# Fitting a helical minibinder to a PadR family regulator

How can a small protein cover exposed aromatic rings while accommodating the charges around them? This site on a PadR family transcriptional regulator from Alphaproteobacteria mixes tyrosines, a tryptophan and prolines with arginines, a lysine and a glutamate. Burying rings is generally favorable, but taking water away from a charge is costly without a partner.

The binding effects and structures described here are all computed, and none comes from an experiment.

Target sequence: MPFELGNWESQVRKGLLELVLLTLLQRGERYGYELVRATRDALGSAIIEGTVYPILTRLARDGLITHRWSTDDTAQPRKYYRLTADGIAVLKEMSDRWLKQDESIRRLLMESTR

Starting binder: SSEWDRLEEAADQLFDKLDALKDGDGDDDDKADLKRRITATIARMENNDEKDEEAVALYKARLAKL

Predicted starting complex, target first:
Amino acid sequence: MPFELGNWESQVRKGLLELVLLTLLQRGERYGYELVRATRDALGSAIIEGTVYPILTRLARDGLITHRWSTDDTAQPRKYYRLTADGIAVLKEMSDRWLKQDESIRRLLMESTR
Amino acid sequence: SSEWDRLEEAADQLFDKLDALKDGDGDDDDKADLKRRITATIARMENNDEKDEEAVALYKARLAKL
């Protein structure tokens, strides 16, 4: 099968989904619809509910996020996700490592343009 | 992941799709279809050997307010 840029881009997005989701939750609790929409805005329209929810399940299983059901108003109950203390710590580490690697890759790309 | 995890993921996805239709221009036929699929998913959750009964009650309460 010939090389396709879309396949490469899909793999890049998959590698970043956990970082993006944890970053979105850094500002406060979000329910699932907000997370799917915001992830799509950040990483592109290829992101769908079927991509996001399995990652949320894995992040919760790993103890990085948790949820509560909204019971405080007259609206229907909704799942709101939030970072745990471990999630905050992991996010900081992931962010630091990503920014360092991003800088290194940018530097490499600029060198190849001479 | 367990069957329970897959059912909960499916329910969460279906409710989010319904929320998107309420915020957008979805028609009544699309909403009715999502409600049917949510009902079926909750029935499967209720019959699951490892069900979280508190979660099932909350999904049912959410469906009832649609």

The 66-residue binder lays helix 1 across target Tyr33, Tyr53 and Thr57, while helix 3 meets target Trp69 and the loop around Pro77. Each variant makes one replacement in the binder, starting from the best design so far.

## p.Gln13Val

What happens when valine replaces this helix 1 glutamine?

Result: Predicted binding is stronger, and Val13 is carried forward. Both side chains rest against target Glu49 and Tyr53, though some other contacts disappear, including binder Ala20 with target Tyr33. Compact, nonpolar valine may cover Tyr53 without the cost of burying an amide.

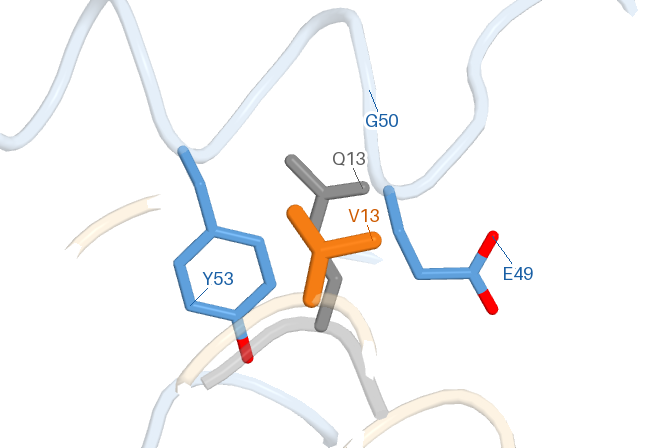
Binder p.Gln13Val, old side chain gray and new orange, with target Glu49, Gly50 and Tyr53 in blue. These views use one predicted model apiece and draw its polar contacts as dashes; the discussion ignores those that don't recur across predictions.

## p.Ser1Asp

Does aspartate at the binder's N-terminus matter?

Result: The variant scores about the same, so Ser1 stays. Like serine, aspartate only grazes target Arg61, forming no salt bridge despite its opposite charge.

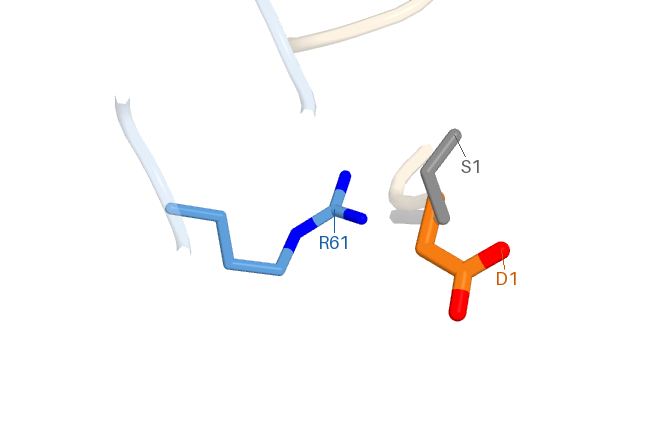
Binder p.Ser1Asp with target Arg61.

## p.Leu66Val

What does shortening the C-terminal leucine to valine do?

Result: The calculation favors it, and Val66 is kept. Either residue merely brushes target Gln76. Elsewhere, binder Asp12 gains packing against target Lys79, but the local contacts do not explain the improvement.

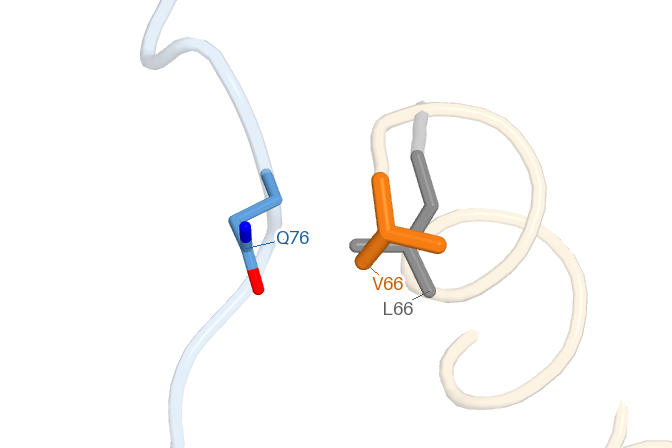
Binder p.Leu66Val with target Gln76.

## p.Ser1Gln

How does a longer, neutral glutamine fare at position 1?

Result: Predicted binding is essentially unchanged, and serine remains. A marginal contact with target Arg61 gives way to an equally faint one with target Thr57.

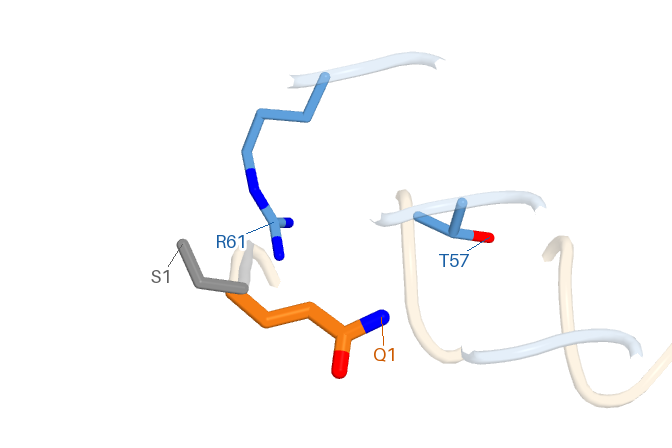
Binder p.Ser1Gln with target Thr57 and Arg61.

## p.Ser2Asp

What if the neighboring serine becomes aspartate?

Result: It scores level with the best design so far and is not kept. Neither residue makes lasting contact with the target.

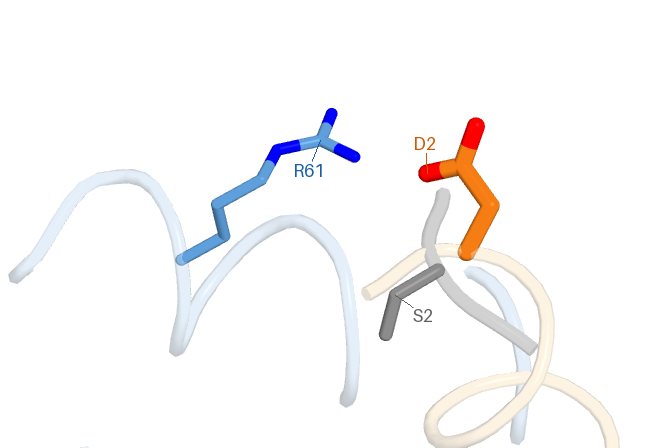
Binder p.Ser2Asp with target Arg61.

## p.Asp19Phe

What follows from exchanging this helix 1 acid for an aromatic ring?

Result: The variant scores far below the best design so far, so Asp19 stays. Aspartate lies against target Tyr33 and forms a salt bridge with target Arg78. Phenylalanine cannot pair with that charge and may be too bulky, but the variant cannot be placed reliably, so its contacts are unknown.

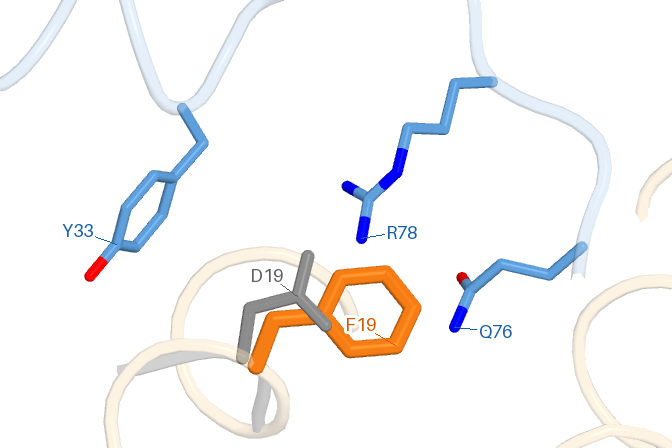
Binder p.Asp19Phe, overlaid on the earlier design's pose, with target Tyr33, Gln76 and Arg78.

## p.Asp12Glu

Does lengthening the acid at position 12 change anything?

Result: The variant is expected to be a stronger binder, and Glu12 is adopted. It still touches target Tyr53 but gives up aspartate's packing and salt bridge with target Lys79. Farther along helix 1, binder Asp23 gains contact with target Tyr33 and a salt bridge to target Arg37. A small shift of the helix may repay the losses, which include binder Tyr59's hydrogen bond to target Lys79.

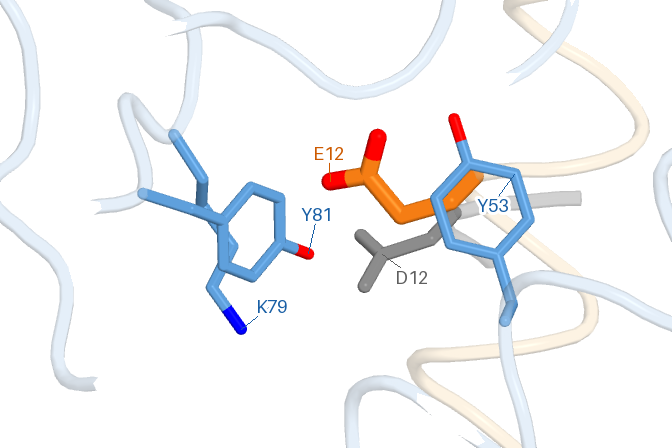
Binder p.Asp12Glu with target Tyr53, Lys79 and Tyr81.

## p.Val66Leu

With Glu12 present, what does restoring the terminal leucine do?

Result: Predicted binding is weaker, so Val66 remains. Contact with target Gln76 stays marginal, while binder Asp5 gains a salt bridge to target Arg61. The preference for valine repeats, still unexplained by the contacts.

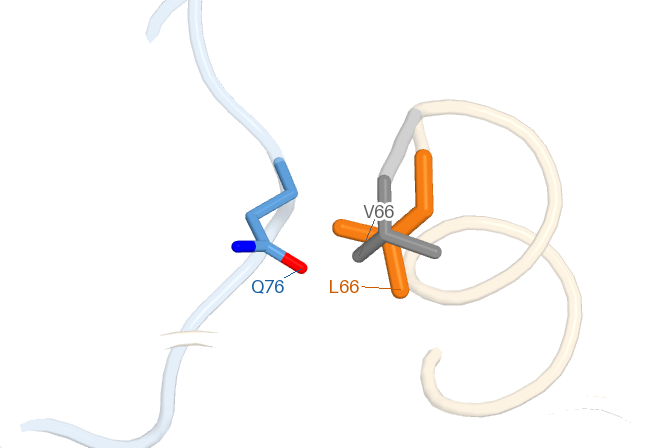
Binder p.Val66Leu with target Gln76.

## p.Ala61Glu

How does glutamate compare with this helix 3 alanine?

Result: The two score about equally, and Ala61 stays. Glutamate settles against target Pro77, which alanine hardly reaches, without a clear benefit.

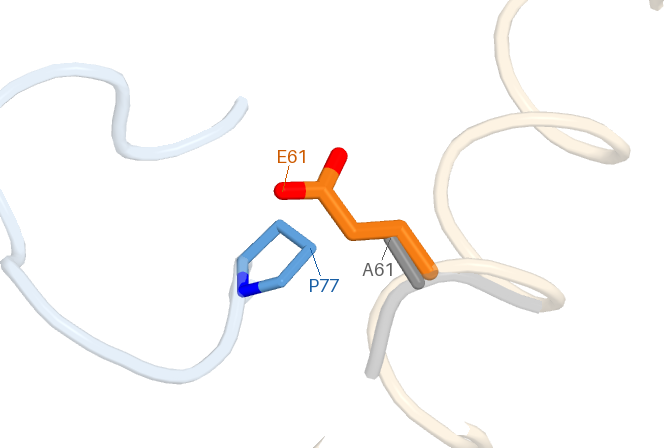
Binder p.Ala61Glu with target Pro77.

## p.Ala61Lys

What about a positive charge there?

Result: The calculation again shows no preference, leaving alanine in place. Lysine also reaches target Pro77, while binder Lys65 loses its hydrogen bond to the backbone of target Ala75. Charge at position 61 seems unimportant.

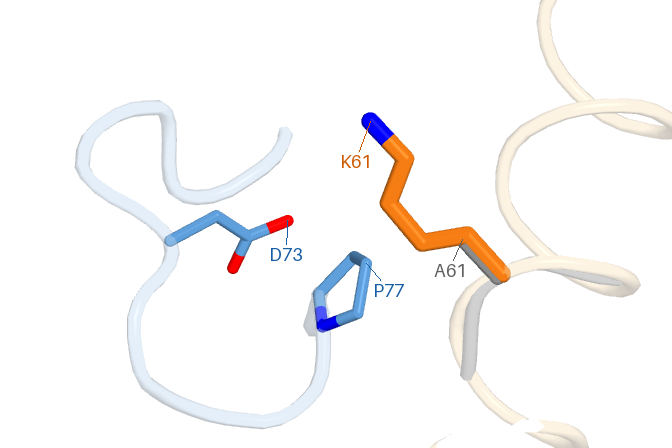
Binder p.Ala61Lys with target Asp73 and Pro77.

## p.Asp16Glu

What happens when the acid at position 16 grows by one carbon?

Result: Predicted binding is much weaker, and Asp16 is retained. Both acids contact target Tyr33, Glu49 and Tyr53 and hydrogen-bond to Tyr53; glutamate also reaches target Val36. The extra length may crowd this spot or worsen repulsion from target Glu49.

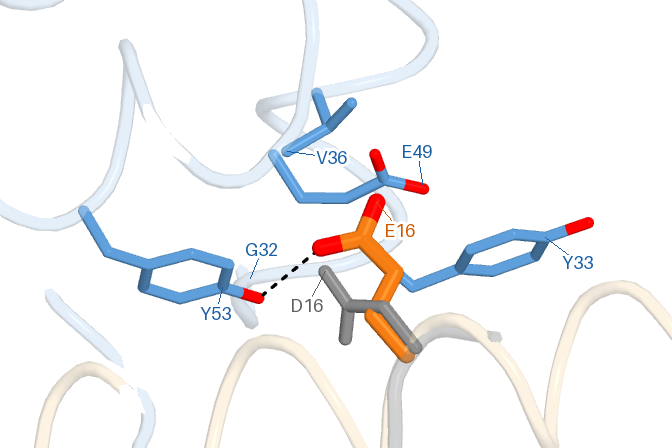
Binder p.Asp16Glu with target Tyr33, Val36, Glu49 and Tyr53.

## p.Glu8Asp

Does a shorter acid at position 8 make a difference?

Result: Predicted binding holds steady, and Glu8 stays. Either length forms the salt bridge from helix 1 to target Lys79, although the variant loses the one between binder Asp23 and target Arg37.

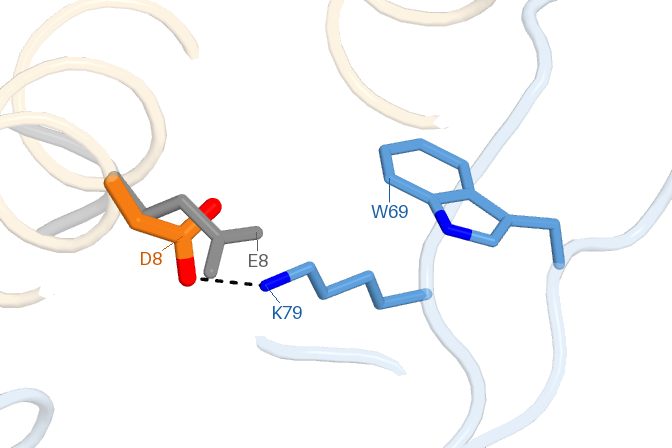
Binder p.Glu8Asp with target Trp69 and Lys79.

## p.Leu58Met

How does flexible methionine compare with leucine in helix 3?

Result: It scores much the same and is not adopted. Both cover target Trp69 and Pro77, suggesting that either hydrophobic shape suits this patch.

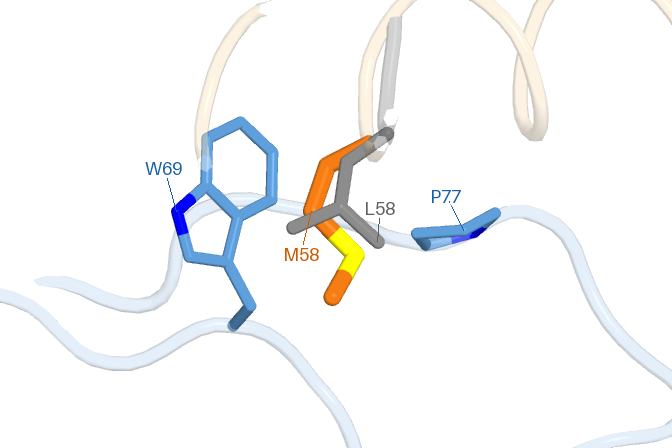
Binder p.Leu58Met with target Trp69 and Pro77.

## p.Glu12Arg

What does reversing the charge at position 12 do?

Result: The calculation strongly disfavors it, so Glu12 stays. Glutamate rests on target Tyr53, whereas the arginine variant has no dependable modelled arrangement. Its bulk, or its positive charge near target Lys79, could be responsible.

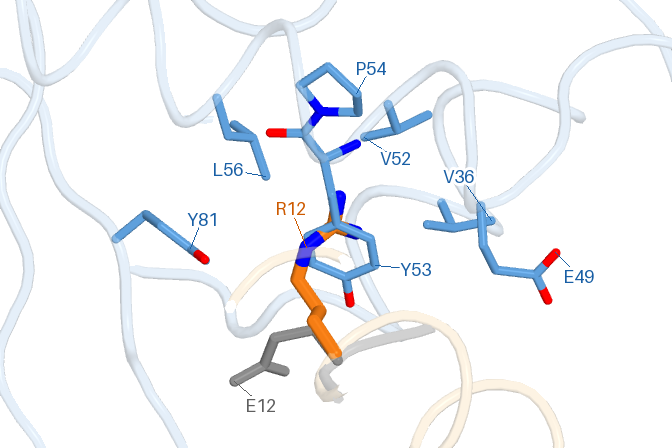
Binder p.Glu12Arg, overlaid on the earlier design's pose, with target residues including Glu49, Tyr53 and Tyr81.

## p.Asp16Ser

What if position 16 becomes small and neutral?

Result: The variant scores on a par with the best design so far, which keeps Asp16. Serine preserves the packing and hydrogen bond with target Tyr53 but no longer touches target Tyr33 or Glu49. Relief from charge repulsion may offset the lost contact.

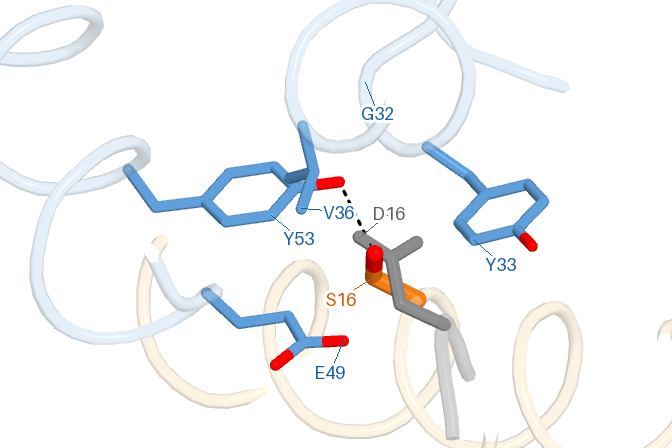
Binder p.Asp16Ser with target Tyr33, Glu49 and Tyr53.

## p.Glu9Ile

How does isoleucine fare in place of this helix 1 glutamate?

Result: Predicted binding is similar, and Glu9 remains. Both touch target Tyr53 and Pro54. Isoleucine trades the hydrogen bond to target Thr57 for packing against it, apparently an even exchange.

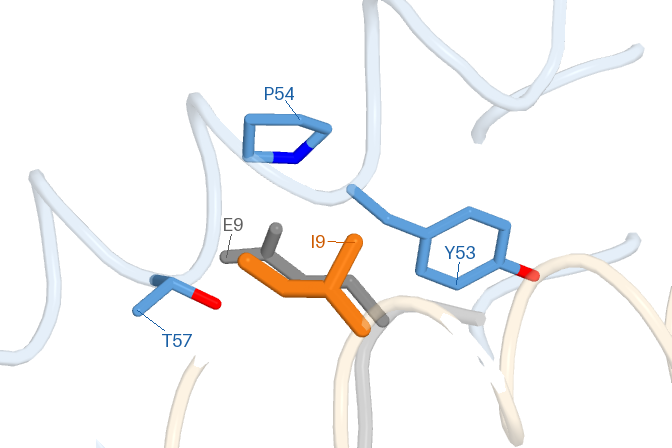
Binder p.Glu9Ile with target Tyr53, Pro54 and Thr57.

## p.Glu54Tyr

What is the effect of tyrosine at position 54 in helix 3?

Result: It is neither favored nor disfavored by the calculation, so Glu54 stays. Tyrosine leans on target Trp69, whereas glutamate has no stable target partner. Added contact need not strengthen predicted binding.

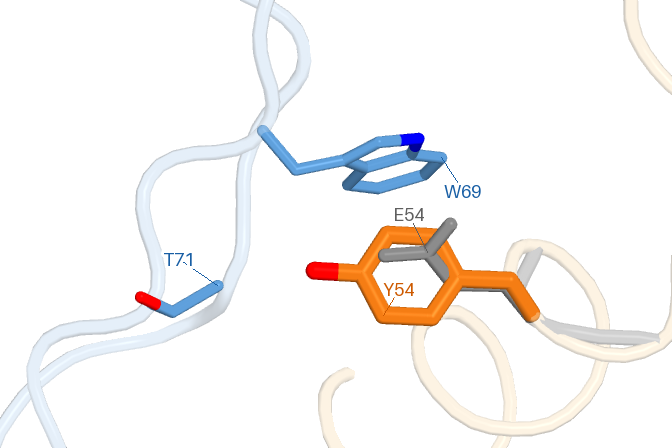
Binder p.Glu54Tyr with target Trp69 and Thr71.

## p.Asp23His

What happens when histidine replaces aspartate at position 23?

Result: The variant scores about the same and is not kept. Histidine still touches target Tyr33 but loses the hydrogen bond to it and the salt bridge to target Arg37. Binder Asp25 takes up both interactions, which probably compensates.

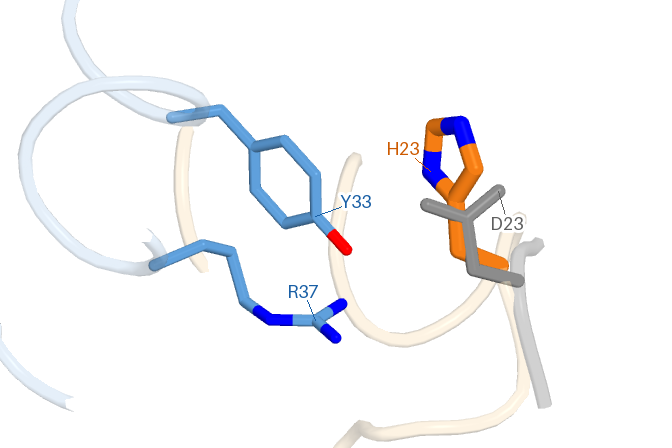
Binder p.Asp23His with target Tyr33 and Arg37.

## The overall best design

The best design combines p.Gln13Val, p.Leu66Val and p.Asp12Glu. It scores far above the start, and its interface is predicted with confidence.

Final binder: SSEWDRLEEAAEVLFDKLDALKDGDGDDDDKADLKRRITATIARMENNDEKDEEAVALYKARLAKV

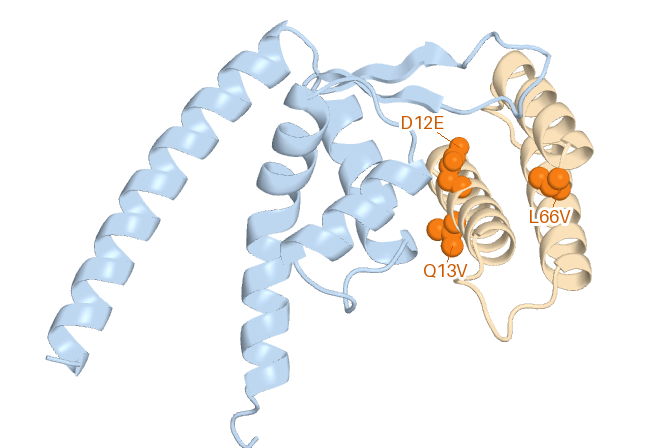
The final complex, with the target pale blue, the binder pale orange and side chains that differ from the start as orange spheres.

## What this target wants from a binder

The predictions favor a helix that surrounds target Tyr53 using binder positions 9, 12, 13 and 16. They prefer glutamate at 12, compact nonpolar valine at 13, and a short hydrogen-bonding residue, aspartate or serine, at 16. Position 9 accepts glutamate or isoleucine.

Around this center, binder acids meet target bases: position 8 pairs with Lys79, 19 with Arg78, and 23 or 25 with Arg37. On helix 3, binder Tyr59 and a leucine or methionine at 58 cover target Trp69, while binder Arg62 and Lys65 hydrogen-bond to the target's loop backbone; positions 59, 62 and 65 are untested. Valine is favored over leucine at 66, for unclear reasons.

The calculations argue most against phenylalanine at binder position 19, arginine at 12 and glutamate at 16, and show little response to the replacements tried at 1, 2, 54 and 61. Side-chain length needs judging locally: the same aspartate-to-glutamate step strengthens predicted binding at 12 and greatly weakens it at 16.